Client: How does an antibody grip a site that mixes charged arginines and small polar side chains with exposed aromatic rings and prolines? The target is an HTH LytTR-type domain-containing protein from Coriobacteriales.

Target sequence: MMMSTSHLTVQRGSALVRLPLASIIYLESQHHYLVIHTPSGAFRLREKISAYAARLAGEGFTRIHRYYVVNDAWVSRRSAAAVELTTGDQLPVGRRYRL

Starting Fv: VH: EVQLQESGPSLVKPSQTLSLTCSVTGDSITKRVVNWIRKFPGNKLEYMGYITFLDGAVYNPSLESRISITRDTSKNQYYLQLNSVTTEDTATYFCARPYGTFTFDYWGQGTTLTVSS VL: QAVVTQESALTTSPGETVTLTCRSSTGESLEEFDPNWVQEKPDHLFTGLIGGTSKRYPGVPARFSGSLIGDKAALTITGAQTEDEAIYFCALPWGNPPVFGGGTKLTVL

Here is the predicted structure of the unmutated complex.
Amino acid sequence: MMMSTSHLTVQRGSALVRLPLASIIYLESQHHYLVIHTPSGAFRLREKISAYAARLAGEGFTRIHRYYVVNDAWVSRRSAAAVELTTGDQLPVGRRYRL
Amino acid sequence: EVQLQESGPSLVKPSQTLSLTCSVTGDSITKRVVNWIRKFPGNKLEYMGYITFLDGAVYNPSLESRISITRDTSKNQYYLQLNSVTTEDTATYFCARPYGTFTFDYWGQGTTLTVSS
Amino acid sequence: QAVVTQESALTTSPGETVTLTCRSSTGESLEEFDPNWVQEKPDHLFTGLIGGTSKRYPGVPARFSGSLIGDKAALTITGAQTEDEAIYFCALPWGNPPVFGGGTKLTVL
Repeated sequence: MMMSTSHLTVQRGSALVRLPLASIIYLESQHHYLVIHTPSGAFRLREKISAYAARLAGEGFTRIHRYYVVNDAWVSRRSAAAVELTTGDQLPVGRRYRL
Repeated sequence: EVQLQESGPSLVKPSQTLSLTCSVTGDSITKRVVNWIRKFPGNKLEYMGYITFLDGAVYNPSLESRISITRDTSKNQYYLQLNSVTTEDTATYFCARPYGTFTFDYWGQGTTLTVSS
Repeated sequence: QAVVTQESALTTSPGETVTLTCRSSTGESLEEFDPNWVQEKPDHLFTGLIGGTSKRYPGVPARFSGSLIGDKAALTITGAQTEDEAIYFCALPWGNPPVFGGGTKLTVL
């Protein structure tokens, strides 16, 4: 459990990478990898999206799909079926994740 | 049409502070991100850092002690400041806009800085 | 910090297929990283070509393709054209920051 509310620290190989929460755009599940999307590139970790959804609960991140967790600060438009990000990306909302 | 244009001094003396501007036309920067990249003589590229629309900046660790990236949304401009320059900071400086997950989608024309006494 | 290695120069002819490569000096697998490729033409004209290993940037011709084979990312130009003469850089997102290769100058004769 991370004590910092402004950063997420992740292990990449032998290095620790400290990511500001504000720079995390969205998380994506890809097979055995969790992909963390940032403005400087994407990071792949051998982690589960459910664990990160739990760690980021209450930090302005919303699970919208079994494959996606979004940072609410990066959302430009939301509908029942999709989320549009300020980046121009559009992500689906899973039926179990509709509010 | 969106355009990015870098500007600043062409010559700076060692130990001085470099200040560059990236001016954006054709789109508002209010919800955008910009990257700063420089190209050294000899074709070596270096990623310098970015700023998001949340005013969070992230820097290359090798520059972190000397660099500042800021913006002014009322002027639709981004700024790069690099303190304590040396001749090794001689380069062409670019701002570049990502699109979606594409980090280096659109680039400015670049501005060349020489650091010389 | 890893060094990113590219061929310094390659020569091809119009209509030929040419492959440019990009690899980590440490030999590690690139499967956990999404290489990007950018093109530089004269007068500092940079454009993005490939991101996410194999996704073409908007407007990039179909003759450009990206792939990953073990510890090596590849940019392939199928049916090279004279306007493809340029310097090509790869970027490996080692986290933060991305690291650029030294660039490959492609000559199309």

Consultant: It has to cover nonpolar surface without stranding polar groups. Every structure and outcome here is a computed prediction, not a measurement. Numbering is sequential along each chain. HC and LC mark the antibody's heavy and light chains, and unmarked residues belong to the target. The incumbent is the best design so far.

Client: The first variant has HC G56F and G100E. HC Gly56 has no steady contact, while HC Gly100 shares a backbone hydrogen bond with Thr87. True or false: these edits change binding very little.

Consultant: False; predicted binding deteriorates, and no reliable pose emerges. Glutamate might crowd that backbone contact or repel Asp89, but the edits are not separated.

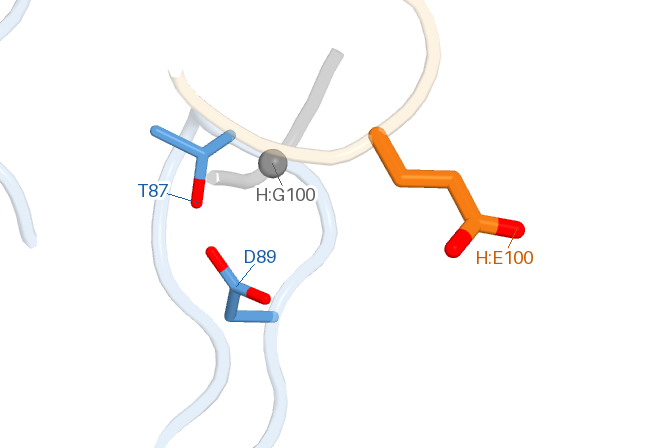
HC G100E beside Thr87 and Asp89, with the old side chain gray, the new one orange and target residues blue. Each close-up shows one of several predicted models, with close polar atoms joined by dashes; the text counts only contacts that most of the models share.

Client: Consider HC T52D with LC P98S. HC Thr52 rests on Trp74, and LC Pro98 on Ser40. Does this raise, lower or preserve binding?

Consultant: It lowers predicted binding sharply, leaving the pose uncertain. Placing a carboxylate against tryptophan could be costly, as could losing proline's rigidity.

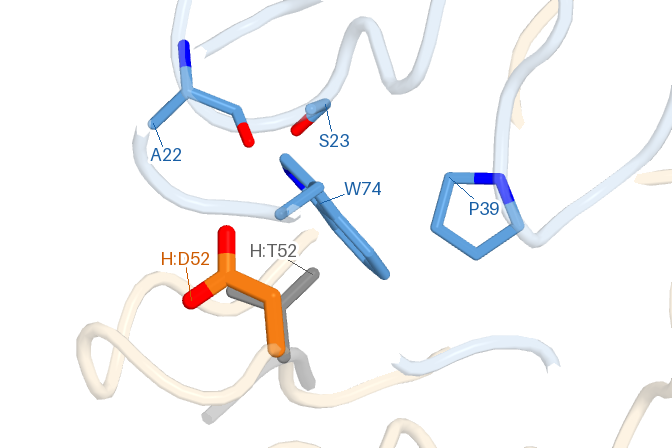
HC T52D with Ala22, Ser23, Pro39 and Trp74.

Client: HC Tyr50 hydrogen-bonds to Ser23 and lies against it, Pro39 and Ser40; HC Tyr99 grazes Thr87. Should I expect HC Y50N with Y99F to boost binding?

Consultant: No, expect a steep decline, with no trustworthy pose. Asparagine may be too short to replace tyrosine's contacts.

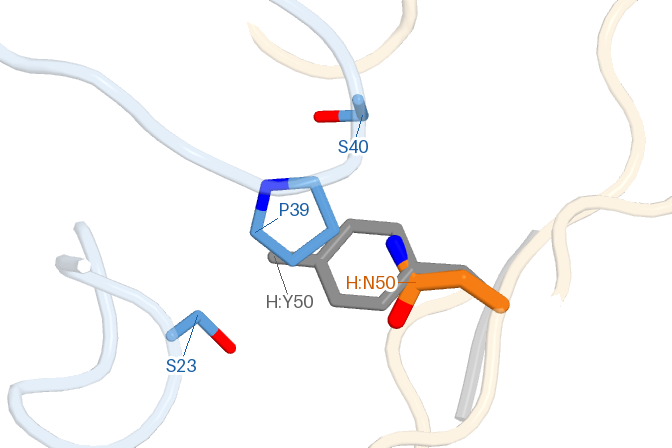
HC Y50N with Ser23, Pro39 and Ser40.

Client: Next are HC F53H, HC G56F and LC E32L. HC Phe53 touches Trp74 and Thr86, HC Gly56 is free, and LC Glu32 meets Arg44. True or false: binding barely changes.

Consultant: False; predicted binding improves, making this the incumbent. HC His53 keeps the ring contacts and adds a hydrogen bond to Ala73's backbone. HC Phe56 covers Met3, Pro20 and Ala22. LC Leu32 packs against Tyr33 and Arg44, forming a backbone bond with the latter. Any of these could help. Since G56F is accommodated here, G100E looks the likelier cause of the earlier decline.

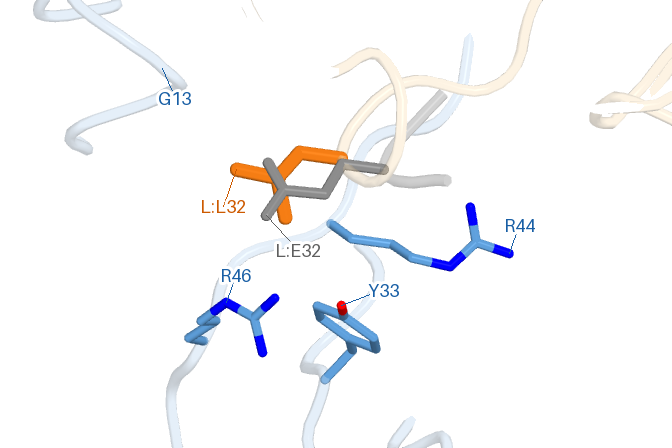
LC E32L with Gly13, Tyr33, Arg44 and Arg46.

Client: Consider HC T52Y with V58T. HC Thr52 sits against Trp74, and HC Val58 brushes Pro20 and Ser23. Does binding rise, fall or hold?

Consultant: It falls far in the prediction, and no dependable pose remains. With aspartate also faring badly, HC position 52 may need something compact and uncharged, though neither edit comes alone.

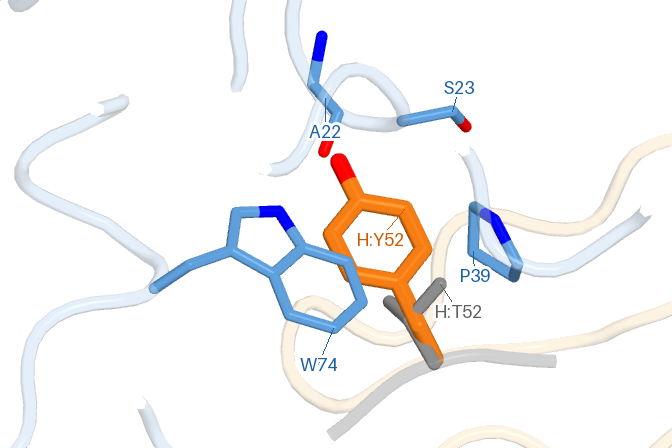
HC T52Y laid onto the incumbent's pose, with Ala22, Ser23, Pro39 and Trp74.

Client: LC Glu31 hydrogen-bonds to Tyr33 and forms a salt bridge with Arg46; LC Pro98 touches Ser40. Should I expect LC E31R with P98W to boost binding?

Consultant: Yes, a boost is predicted, and both edits carry forward. LC Arg31 only skims Tyr33 and Arg44, while LC Trp98 spreads over Ser40 and Gly41. The broad ring may outweigh the lost salt bridge and some lost HC contacts with Ser40 and Thr86.

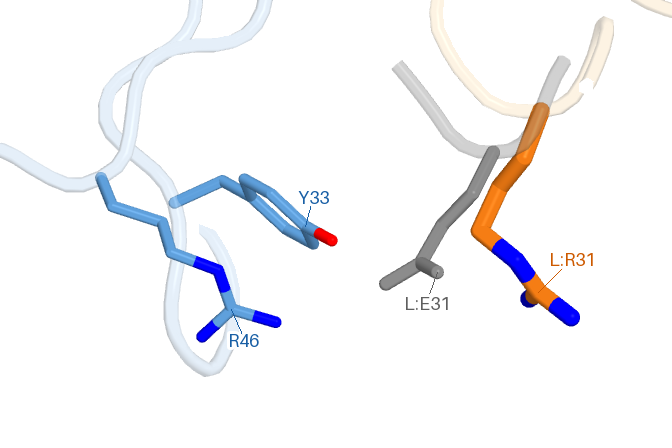
LC E31R with Tyr33 and Arg46.

Client: Now HC F56I with LC D34N. HC Phe56 covers Pro20 and Ala22, and LC Asp34 forms a salt bridge with Arg44. True or false: binding changes very little.

Consultant: False; predicted binding deteriorates greatly. HC Ile56 keeps the same partners, but LC Asn34 has no steady contact. That points to the missing negative charge, although HC His53 also slips off Thr86.

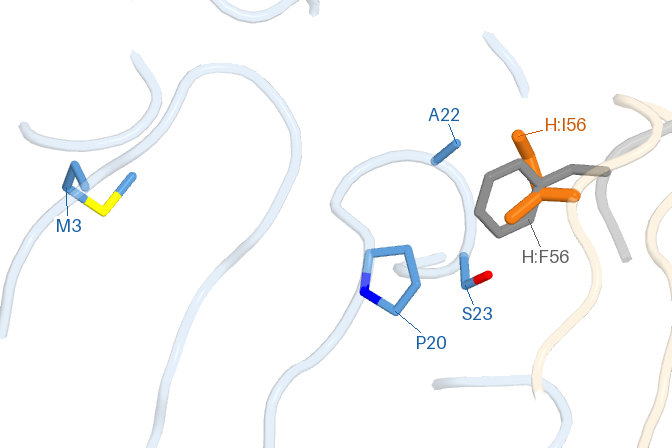
HC F56I with Met3, Pro20, Ala22 and Ser23.

Client: Consider HC R32G with LC L32I. HC Arg32 grazes Thr86, and LC Leu32 packs against Tyr33 and Arg44. Is binding raised, lowered or preserved?

Consultant: Lowered, by prediction. HC Gly32 loses touch, LC Ile32 shifts to Arg12, and HC Tyr50 loses its bond to Ser23. Isoleucine's branching near the backbone may steer it away from Tyr33, or glycine may loosen its loop.

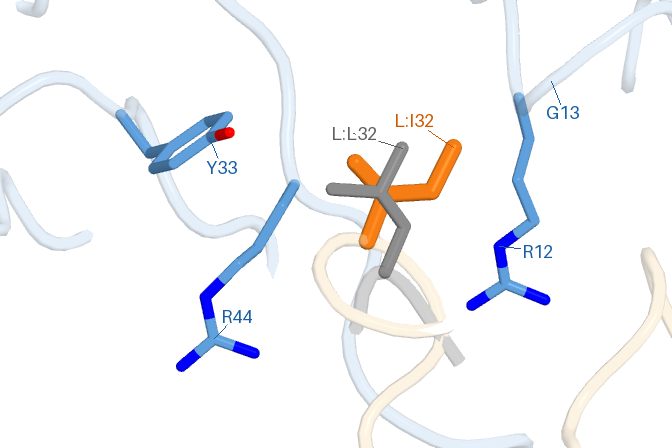
LC L32I with Arg12, Gly13, Tyr33 and Arg44.

Client: HC His53 bonds to Ala73 and touches Trp74 and Thr86; HC Gly100 now just brushes Thr87. Should I expect HC H53S with G100H to boost binding?

Consultant: No, expect a large decline. HC His100 gains a hydrogen bond to Asp89, but HC Ser53 scarcely reaches Trp74 or Thr86. The new bond apparently cannot repay the lost ring, or HC position 100 may resist side chains generally.

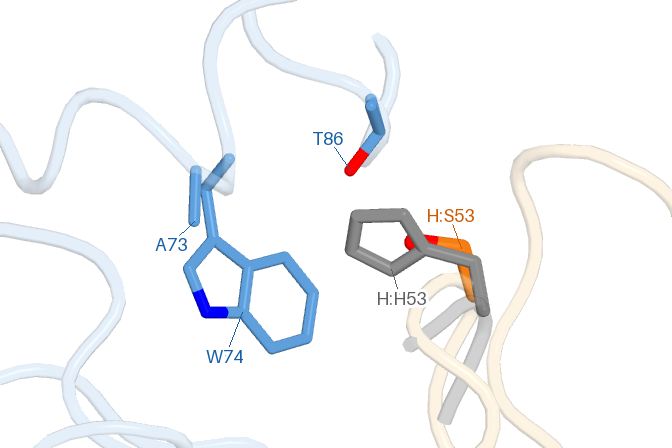
HC H53S with Ala73, Trp74 and Thr86.

Client: Take LC L32F and G95S. LC Leu32 meets Tyr33 and Arg44, while LC Gly95 skims Arg12, Val17, Ser40 and Phe43. True or false: binding hardly changes.

Consultant: True, as modelled, so the incumbent stays. LC Phe32 lies against Gly13 and Tyr33, and LC Ser95 grazes Val17. Unlike isoleucine, phenylalanine keeps the Tyr33 contact, which may be what matters.

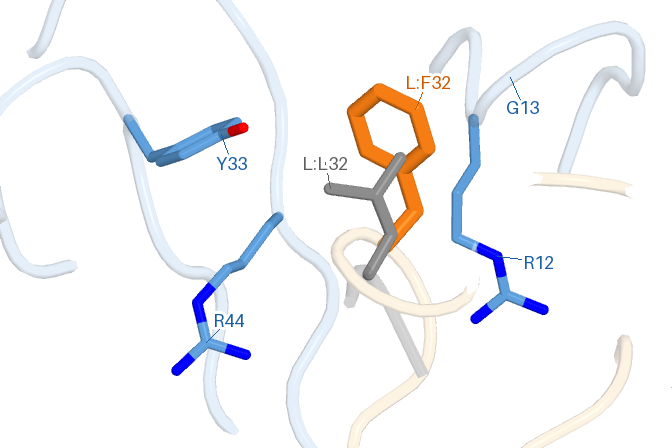
LC L32F with Arg12, Gly13, Tyr33 and Arg44.

Client: Consider LC F33I with P97I. LC Phe33 leans on Arg12, and LC Pro97 has no steady partner. Does this raise, lower or preserve binding?

Consultant: It raises predicted binding and becomes the incumbent. Both isoleucines graze Arg12, with LC Ile33 also near Arg44 and LC Ile97 near Ser40. Such light contacts explain little. The loops may settle differently: a backbone bond to Arg12 passes from LC Pro93 to LC Gly95, and HC Lys31 and HC Arg32 engage Thr86 again.

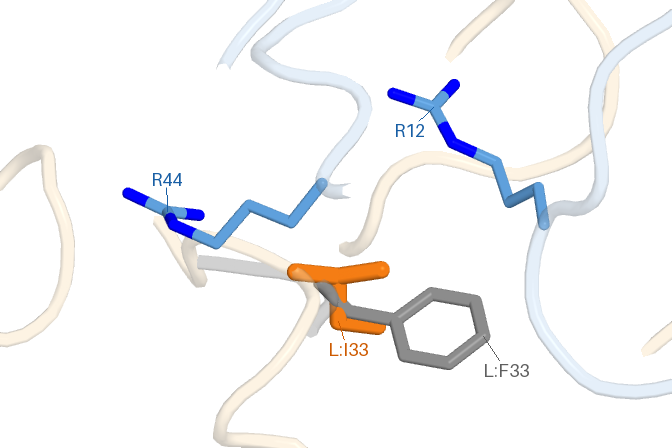
LC F33I with Arg12 and Arg44.

Client: HC Tyr50 bonds to Ser23 and touches Pro39; HC Tyr99 brushes Thr87. Should I expect HC Y50R with Y99A to boost binding?

Consultant: No, expect essentially no change, and the incumbent stands. HC Arg50 keeps Pro39 without the Ser23 bond, and HC Ala99 still brushes Thr87. Arginine's long side chain and flat tip may substitute for the ring.

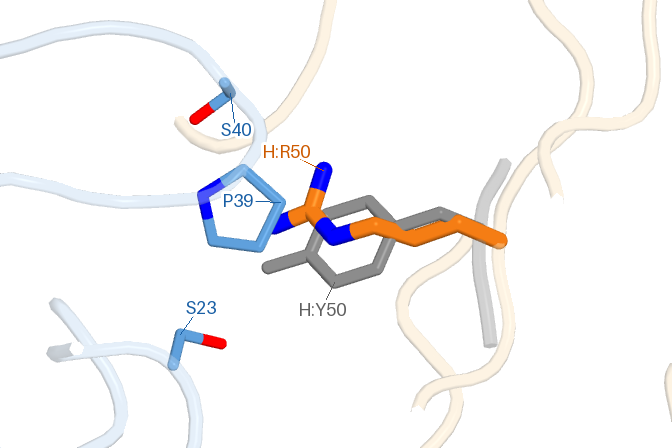
HC Y50R with Ser23, Pro39 and Ser40.

Client: Next come HC Y50G, HC T52G and LC D34H. The old residues contact Ser23 and Pro39, Trp74, and Arg44, respectively. True or false: binding changes very little.

Consultant: False; predicted binding deteriorates severely, with no credible pose. The glycines strip away packing surface and histidine removes the negative charge, so blame cannot be apportioned.

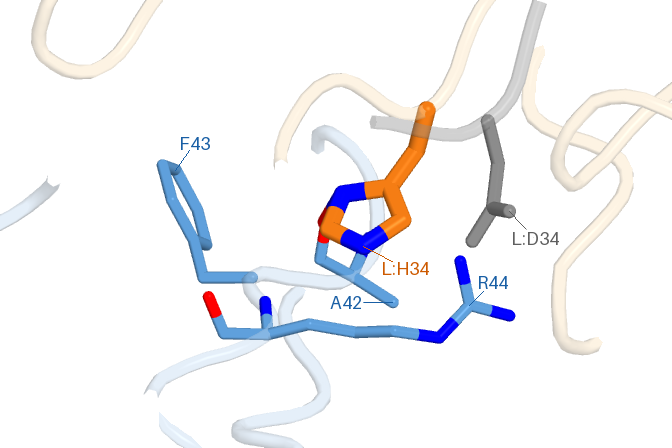
LC D34H with Ala42, Phe43 and Arg44.

Client: Consider HC Y50K with L54F. HC Tyr50 holds Ser23 and Pro39, and HC Leu54 rests on Ala73. Does binding rise, fall or hold?

Consultant: Predicted binding falls steeply, and the pose is unresolved. Charge alone seems an unlikely cause, since arginine is tolerated. Lysine lacks the flat group that tyrosine and arginine share, or phenylalanine may crowd Ala73.

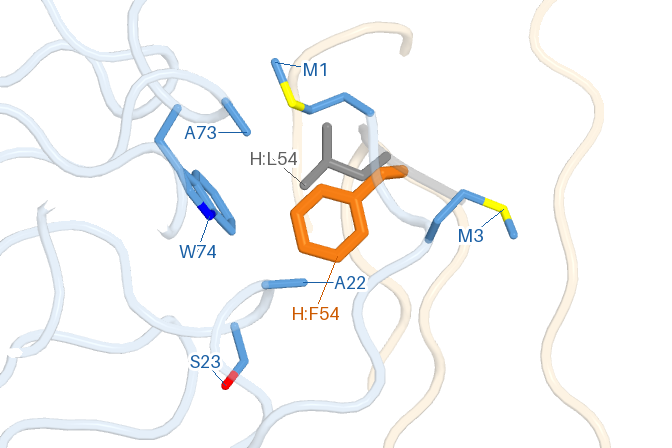
HC L54F with Met1, Met3, Ala22, Ser23, Ala73 and Trp74.

Client: HC Lys31 packs against Thr86, and LC Ile97 grazes Arg12 and Ser40. Should I expect HC K31G with LC I97D to boost binding?

Consultant: No, expect a major decline. HC Gly31 only skims Thr86, LC Asp97 only skims Ser40, and LC Gly95 loses its bond to Arg12, despite a new salt bridge there from LC Glu28. Lost packing or a poorly solvated aspartate could be responsible.

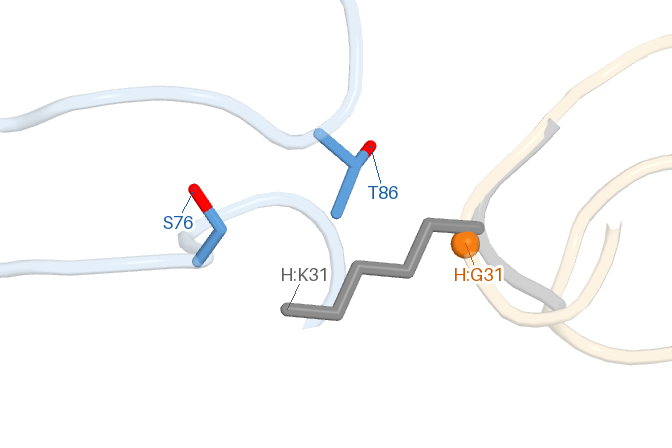
HC K31G with Ser76 and Thr86.

Client: Take LC W94H and N96G. LC Trp94 brushes Arg12; LC Asn96 bonds to Arg18's backbone and, through its own backbone, to Ser40. True or false: binding barely changes.

Consultant: False; predicted binding deteriorates. LC His94 has no steady contact, and LC Gly96 keeps only the Ser40 bond. LC Gly95 again releases Arg12. The asparagine side chain plausibly helps anchor this loop, though tryptophan may also support it.

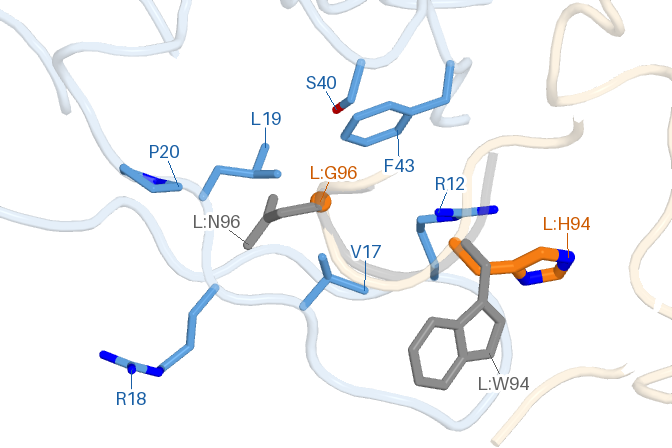
LC N96G and W94H with Arg12, Val17, Arg18, Leu19, Pro20, Ser40 and Phe43.

Client: Which design is best overall?

Consultant: The one carrying HC F53H and G56F with LC E31R, E32L, F33I, P97I and P98W. Its predicted binding is far better than the start's, and its modelled interface is confident.

Final Fv: VH: EVQLQESGPSLVKPSQTLSLTCSVTGDSITKRVVNWIRKFPGNKLEYMGYITHLDFAVYNPSLESRISITRDTSKNQYYLQLNSVTTEDTATYFCARPYGTFTFDYWGQGTTLTVSS VL: QAVVTQESALTTSPGETVTLTCRSSTGESLRLIDPNWVQEKPDHLFTGLIGGTSKRYPGVPARFSGSLIGDKAALTITGAQTEDEAIYFCALPWGNIWVFGGGTKLTVL

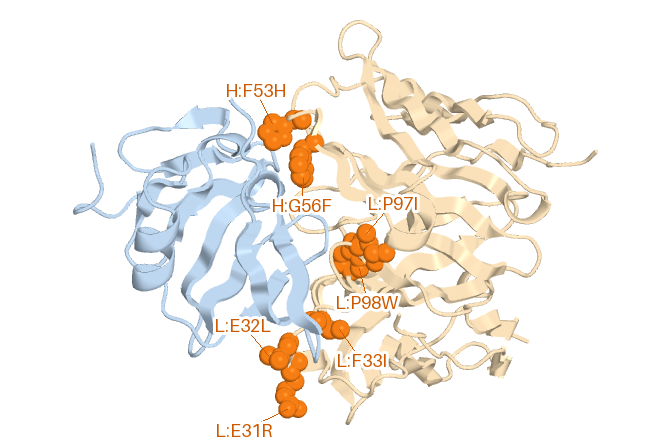
The final complex, with the target pale blue, the binder pale orange and side chains differing from the start as orange spheres.

Client: What does this target want from a binder?

Consultant: With the caution that no edit appears alone, the predictions favor close packing backed by specific polar contacts. On HC, that means tyrosine or arginine at 50 against Pro39, compact Thr52 and a hydrogen-bonding ring at 53 against Trp74, and a hydrophobic side chain at 56 over Pro20 and Ala22. HC Lys31, Arg32 and Gly100 hold the Thr86–Thr87 loop.

On LC, they favor Asp34 paired with Arg44, leucine or phenylalanine at 32 against Tyr33, Asn96 reaching Arg18's backbone, and Trp98 over Ser40 and Gly41. They disfavor neutralizing LC Asp34, trimming contact residues to glycine or serine, enlarging HC 52 or 100, and adding acids at HC 52, HC 100 or LC 97.